Substitutions in a nanobody designed against a YCII-related protein

The target was a YCII-related domain-containing protein: MQYALLIYGDEKAWEARDEQDRKATMEAHAKYAGLLQSRGAMLGGKELTNSSTATTVRNSGDVGVTDGPYAETAEQLGGFYLIEAPDLDAAIELAKQLPEPIVEVRPIVDNPEM

The starting nanobody, numbered sequentially rather than by an antibody scheme: QVQLVESGGALVQPGGSLRLSCAASGFTSSNVDSRWYRQAPGKEREWVAYINGDGGDTSYEDSVKGRFTISRDDARNTVYLQMNSLKPEDTAVYYCAKLYQIKPFDFSTSWGQGTQVTVSS

Modelled complex:
Amino acid sequence: MQYALLIYGDEKAWEARDEQDRKATMEAHAKYAGLLQSRGAMLGGKELTNSSTATTVRNSGDVGVTDGPYAETAEQLGGFYLIEAPDLDAAIELAKQLPEPIVEVRPIVDNPEM
Amino acid sequence: QVQLVESGGALVQPGGSLRLSCAASGFTSSNVDSRWYRQAPGKEREWVAYINGDGGDTSYEDSVKGRFTISRDDARNTVYLQMNSLKPEDTAVYYCAKLYQIKPFDFSTSWGQGTQVTVSS
Repeated sequence: MQYALLIYGDEKAWEARDEQDRKATMEAHAKYAGLLQSRGAMLGGKELTNSSTATTVRNSGDVGVTDGPYAETAEQLGGFYLIEAPDLDAAIELAKQLPEPIVEVRPIVDNPEM
Repeated sequence: QVQLVESGGALVQPGGSLRLSCAASGFTSSNVDSRWYRQAPGKEREWVAYINGDGGDTSYEDSVKGRFTISRDDARNTVYLQMNSLKPEDTAVYYCAKLYQIKPFDFSTSWGQGTQVTVSS
């Protein structure tokens, strides 16, 4: 079964990291990706740009296009991992080891085999 | 733009041994985590073995533990899978995969084209 691990965080804190902090973050995620790989769980991971680069499109009624993210909150979606795990409990255990403070575990809809 | 080429697949009898190679070209990072996968006819691709980029940590799927050994030769930019005590159920196309880190949680996986291993009397 596939899960998305959605990473939320304070973008001001992420942008305030100096070069040493950025290197430590890089190494922590490399180690986490290694953990995922060592269990056959790694499907991928992507880091998003700052929410200030987002554009929100609303297609209900007349099409609306606005600058910025859908929700203007203190924590913003910064990226995600895609993982394979046998069940939600296993996905949560992997999420607990992710080196970011806020991780949302979301099951991915399975396509029925034809 | 990494290209991976697997080799060493062959027809062998049960109990035999093979060594698969995964040679990387086009991009020469020696500190890259590597994996072997296999896919039997009519089955989903399954993870087989892992070696981390620094060569210190390895792990294996339960059905191959004690029989298969993953290793690396950084000078040749090559990862190996030594397969001993082969069984008919090991018959599959074997693929290597390498994970490249671009940003803290931005990763790209490169896959080879695969090499056929057949274990049959």

All structures and effects on binding described here came from computational prediction, and none was measured in a laboratory.

With D57K, the binder was predicted to hold the target about as tightly as before. Neither aspartate nor lysine at this CDR2 position made a lasting contact, which may explain why reversing the charge mattered little. The starting design was retained.

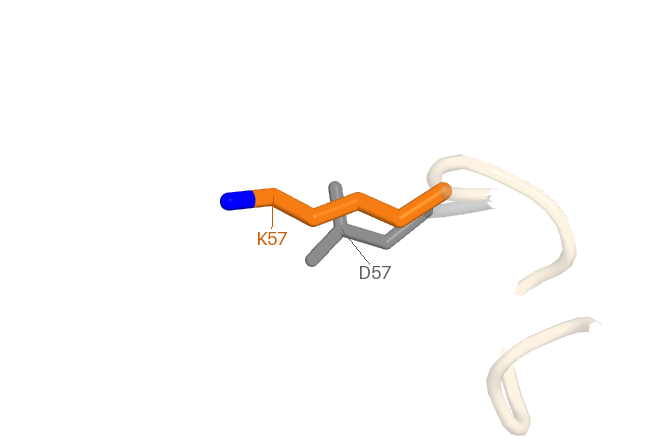
D57K, with the old side chain gray and the new one orange; target residues, blue in close-ups, are too distant to appear here. In every panel, a dashed line is a polar contact in that particular model; the text counts only contacts that most of the models share.

The R35L/D106T design bound less tightly in the prediction and could not be placed reliably on the target. Binder Arg35 in CDR1 had hydrogen-bonded to target Gln37 and the Met42 backbone, while Asp106 in CDR3 had formed a salt bridge with target Lys46. Leucine has no side-chain donor and threonine no charge, so either could have been responsible.

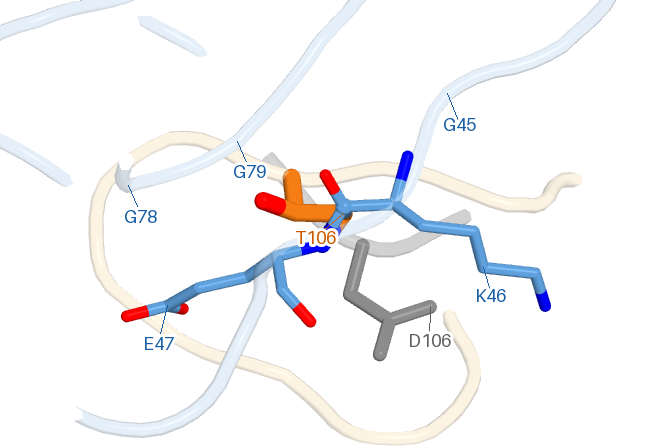
D106T beside target Gly45, Lys46 and Glu47.

D33Q/D106Y brought a large loss of predicted affinity and left the binding geometry uncertain. Binder Asp33 in CDR1 had hydrogen-bonded to target Gln37, an arrangement the longer glutamine might not reproduce. Tyrosine at 106 meanwhile removed the charge facing target Lys46.

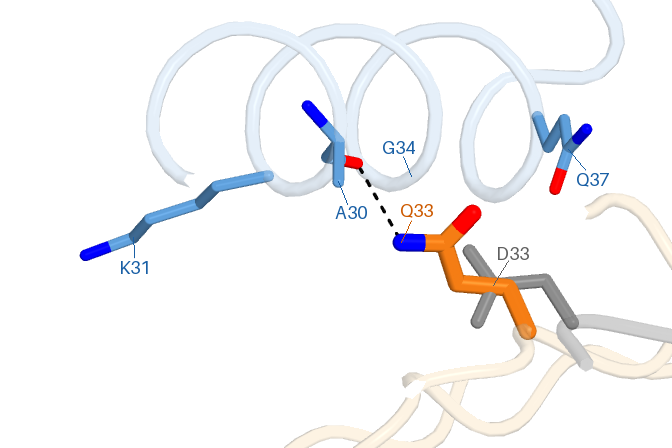
D33Q near target Ala30, Gly34 and Gln37.

When S59D/F105I was introduced, the modelled binder became a much looser partner, with no dependable placement. Its Ser59 in CDR2 had hydrogen-bonded to the backbone of target Ser38, and its Phe105 in CDR3 had nestled among target Ile7, His29, Glu47, Gly78, Gly79 and Tyr81. Losing the hydroxyl, the aromatic ring or both could account for the result.

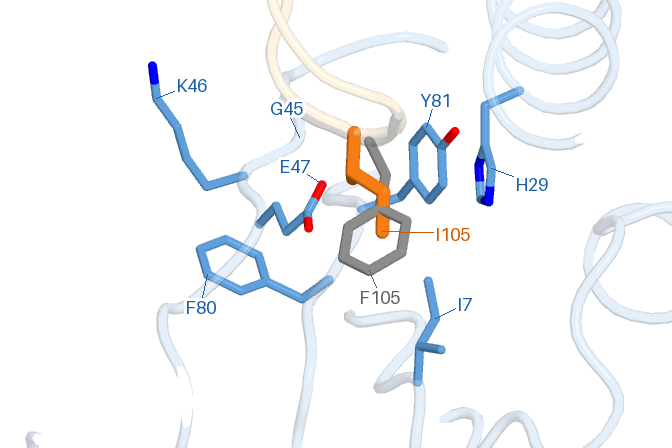
F105I among target Ile7, His29, Glu47 and Tyr81.

Y50F/L99I seemed to hurt predicted binding badly, and no trustworthy complex emerged. Binder Tyr50 in CDR2 had rested on the target helix at Gly34, Gln37 and Ser38, and Leu99 in CDR3 on target Gln37 and Met42. Removing a hydroxyl and moving a methyl branch are conservative changes, which suggested a demanding fit at one or both positions.

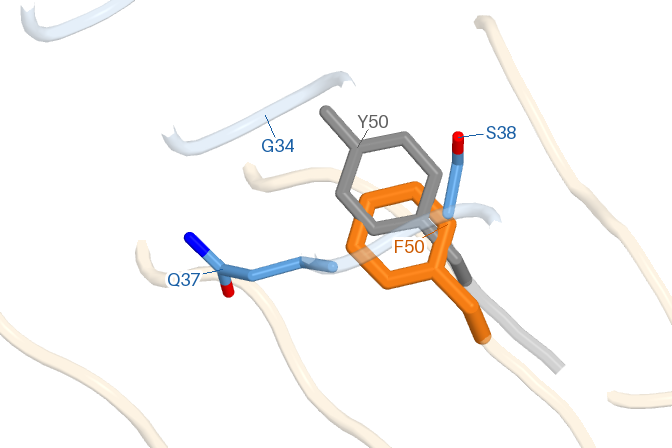
Y50F against target Gly34, Gln37 and Ser38.

With Q101W/P104L, the binder was expected to bind far less tightly, and its position on the target became unclear. In CDR3, Gln101 had hydrogen-bonded to the backbone of target Met26, and Pro104 had lain against target Thr25, Met26 and His29. Both replacements were bulkier and may have crowded this helix.

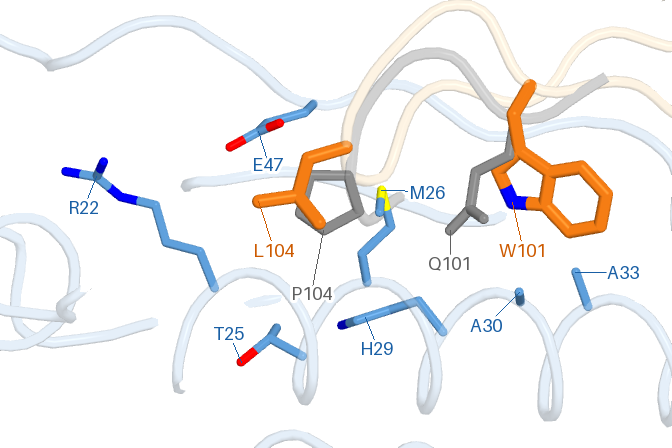
Q101W/P104L beside target Thr25, Met26, His29 and Ala30.

The Y100F variant was predicted to bind more tightly than the starting design. This CDR3 residue had no persistent target contact with or without its hydroxyl, so the contacts did not explain the gain. The variant became the best design so far.

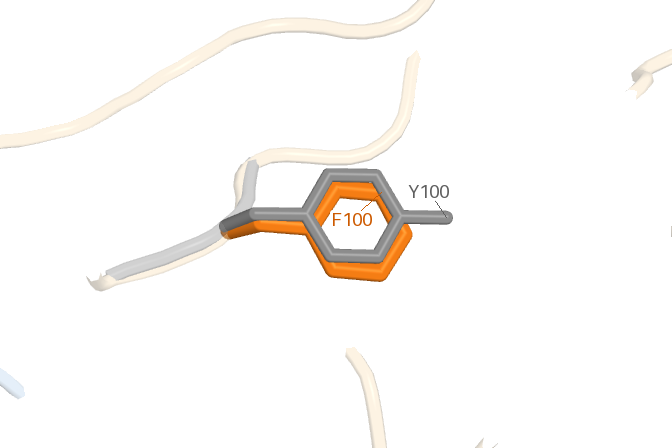
Y100F, with no target residue near enough to be drawn.

Y50K/F107L caused a steep fall in computed affinity relative to the Y100F design, with no reliable binding geometry. Binder Phe107 in CDR3 had packed against target Ala33, Met42 and Tyr81, while its backbone hydrogen-bonded to target Gly45 and Lys46. Leucine may have underfilled that hydrophobic patch, and lysine at 50 replaced a flat ring against the helix with a flexible, charged chain.

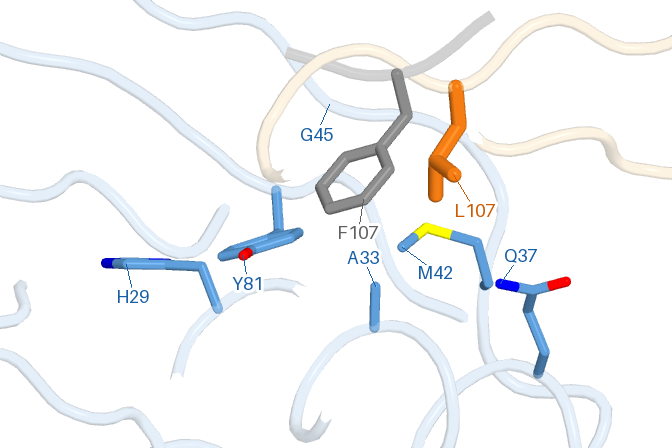
F107L near target Ala33, Met42 and Tyr81.

Introducing D106G/F107E made the binder a far weaker partner in the prediction, and one that could not be positioned with confidence. Glycine removed the salt bridge to target Lys46, while glutamate put a charge where binder Phe107 had met a largely nonpolar surface. Either change could have been costly.

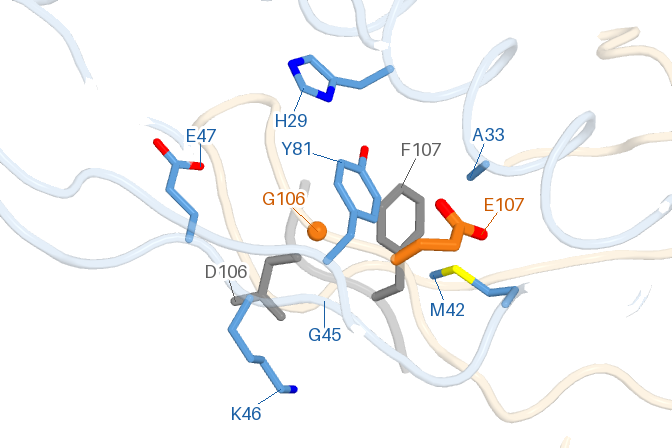
D106G/F107E beside target Met42, Gly45, Lys46 and Tyr81.

F105V alone severely weakened predicted binding and left no credible placement. Binder Phe105 had contacted target Ile7, His29, Gly78, Gly79 and Tyr81, with backbone hydrogen bonds to target Lys46 and Glu47. Valine was probably too short to fill the ring's place, so hydrophobicity by itself appeared insufficient.

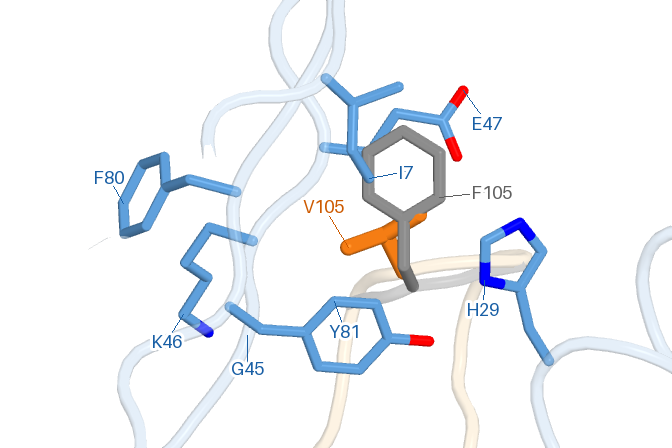
F105V among target Ile7, His29, Lys46 and Tyr81.

With S29F/P104A, the modelled binder held the target more tightly. Binder position 29 in CDR1 made no lasting contact before or after. Binder Ala104 gave up proline's contacts with target Thr25 and Met26, kept the one with target His29 and gained a backbone hydrogen bond to target Glu47. Unlike proline, alanine has a backbone NH and leaves the loop freer, which may have allowed that bond, although the two substitutions were not separated. Both joined Y100F in the best design so far.

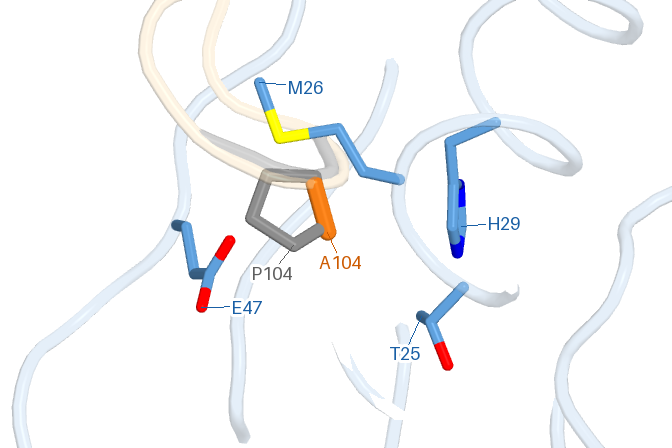
P104A beside target Thr25, Met26, His29 and Glu47.

The D57K/A104P design was predicted to bind less tightly than the best design so far. Binder Pro104 regained its contacts with target Thr25 and Met26 but lost the bond to Glu47, while binder Lys57 only grazed target Ser38. Since D57K alone had earlier made little difference, proline was the likelier cause.

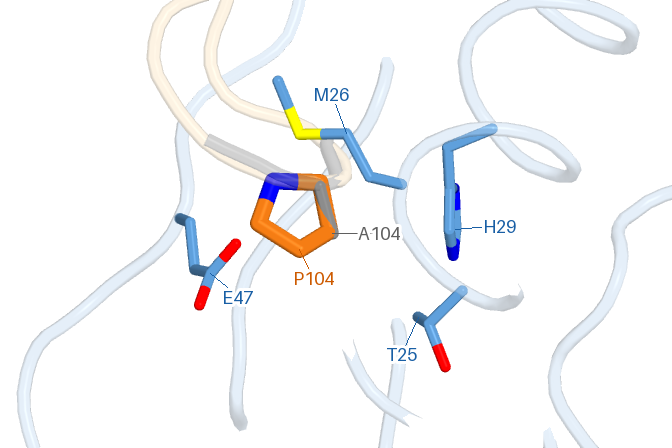
A104P beside target Thr25, Met26, His29 and Glu47.

A104L produced a large drop in computed affinity. Leucine kept the backbone bond to target Glu47 but lay against Thr25 and Met26 instead of His29, and neighbouring binder Phe105 lost its own backbone bond to Glu47. The larger side chain may have pushed the loop out of its preferred position.

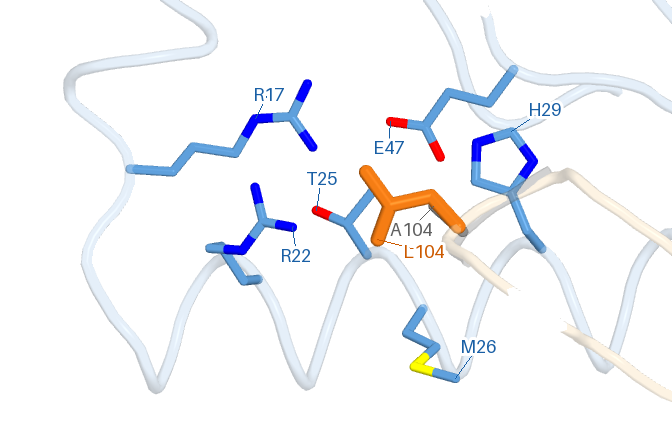
A104L near target Arg22, Thr25, Met26 and Glu47.

Once Q101N/F107D was built in, the binder was modelled as a much looser partner of uncertain orientation. Asparagine, one methylene shorter than glutamine, may have failed to reach the backbone of target Met26. Aspartate at 107 again offered a charge to the patch formed by target Ala33, Met42 and Tyr81.

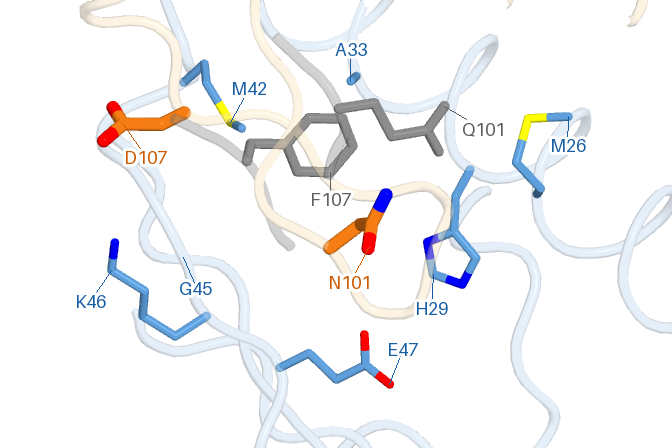
Q101N/F107D near target Met26, Ala33 and Met42.

R35Y proved very damaging to predicted binding. Tyrosine rested on target Ala30 and made neither of arginine's hydrogen bonds to Gln37 and Met42, and the binder shifted. Its framework Tyr37 gained contacts with target Ala30 and Gly34, but its Asp33 lost the bond to target Gln37 and its framework Trp47 left target Ser38 and Arg39. The arginine thus seemed to hold this side of the interface in register.

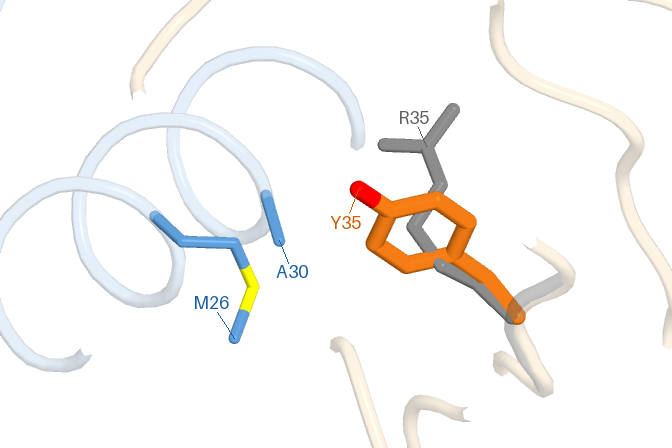
R35Y near target Met26 and Ala30, with the previous binder superimposed on the new pose.

With D54N/A104V, the binder was expected to bind less tightly. Position 54 in CDR2 had no persistent contact in either form. Binder Val104 kept alanine's interactions and added target Thr25 and Met26, but binder Phe107 lost its backbone bond to target Lys46. This was consistent with bulk at 104 disturbing the loop, though D54N could not be ruled out.

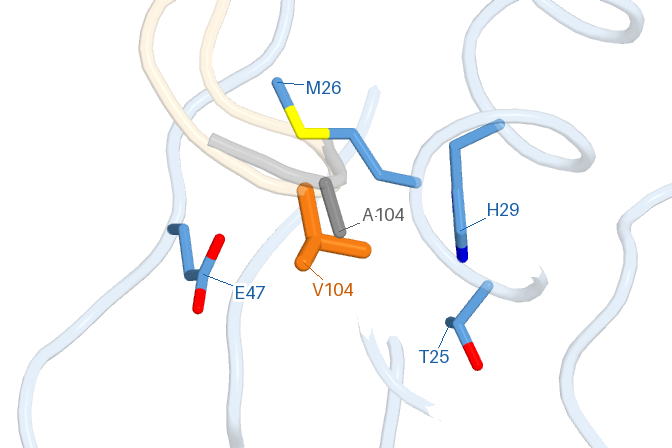
A104V beside target Thr25, Met26, His29 and Glu47.

The I102L/K103G variant was predicted to bind more tightly than the best design so far. In CDR3, Ile102 had just brushed target Met26, and Leu102 made no lasting contact. Binder Lys103 had rested on target Glu47, whereas Gly103 only skimmed it and Met26. Binder Ala104 also lost its contact with target His29, Phe105 its backbone bond to target Glu47, and Asp106 its packing against target Lys46, though the salt bridge survived. These losses did not explain the gain; glycine may have eased the turn of the loop. Both substitutions were carried forward.

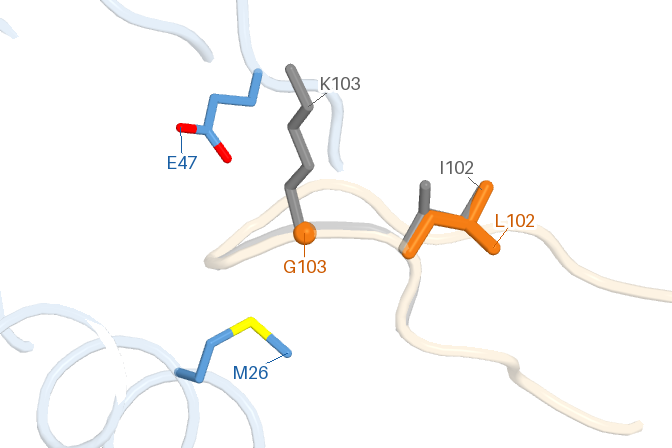
I102L/K103G near target Met26 and Glu47.

L99H/D106Q led to a large loss of predicted affinity, with no settled placement. Histidine put a polar ring where binder Leu99 had met target Gln37 and Met42, and neutral glutamine could not maintain the salt bridge to target Lys46. Their separate effects were unknown.

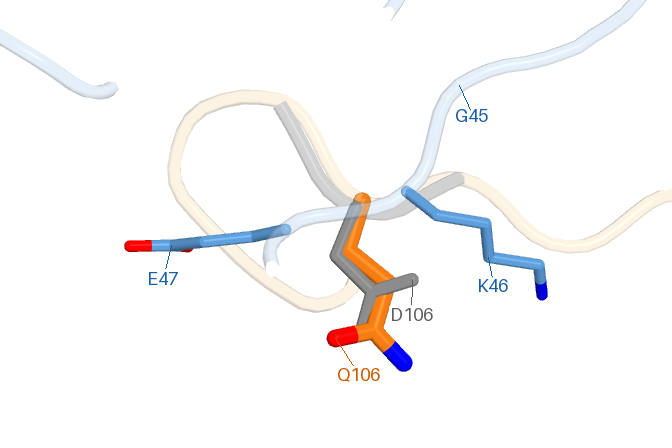
D106Q beside target Gly45, Lys46 and Glu47.

When G103K/A104P restored two starting residues, the binder became a far looser partner in the prediction. Its Lys103 again lay on target Glu47, its Pro104 on target Thr25, Met26 and His29, and its Asp106 on target Lys46, but the backbone bond from position 104 to Glu47 disappeared. The added packing apparently did not make up for that bond or for a stiffer loop.

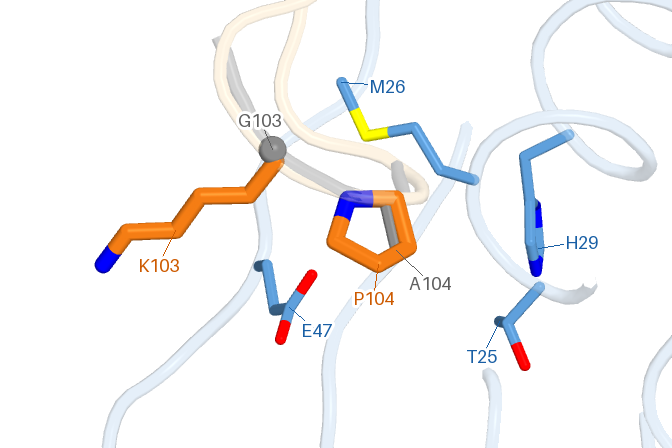
G103K/A104P beside target Thr25, Met26, His29 and Glu47.

The best design overall carried S29F/Y100F/I102L/K103G/P104A, had a confidently modelled interface and was predicted to bind far more tightly than the start: QVQLVESGGALVQPGGSLRLSCAASGFTFSNVDSRWYRQAPGKEREWVAYINGDGGDTSYEDSVKGRFTISRDDARNTVYLQMNSLKPEDTAVYYCAKLFQLGAFDFSTSWGQGTQVTVSS

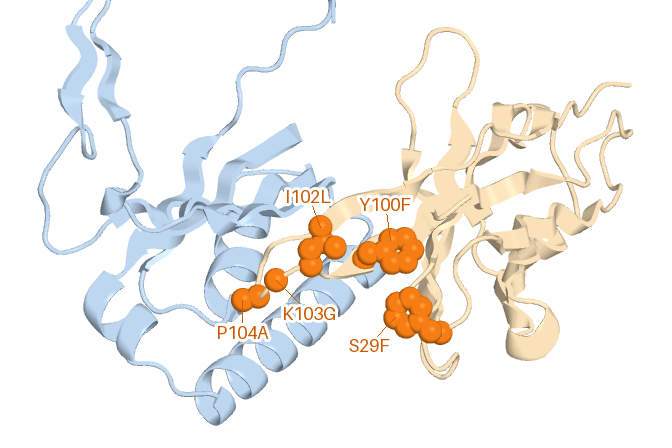
The final complex, with the target pale blue, the binder pale orange and the side chains that differ from the start as orange spheres.

Against this target, the predictions favored a binder whose CDR3 ran along the strand from Gly45 to Glu47, with the aromatic rings of binder Phe105 and Phe107 flanking an acidic Asp106 paired with target Lys46. They also favored a long hydrogen-bond donor, binder Arg35, reaching target Gln37 and Met42. Single substitutions supported Phe105 and Arg35 directly, whereas the evidence for Asp106 and Phe107 came from paired changes. The same caution applied to the binder residues along the target helix, where Asp33, Ser59 and Gln101 supplied hydrogen bonds and Tyr50 and Leu99 supplied packing, alongside the untested Trp47.

The predicted gains came from outside these anchors, in designs with phenylalanine at binder position 100 and small residues at 103 and 104, where the backbone could bond to target Glu47. The predictions argued against proline or larger side chains at 104, smaller aliphatic residues at 105, tyrosine at 35 and, less directly, against removing the charge at 106 or the ring at 107.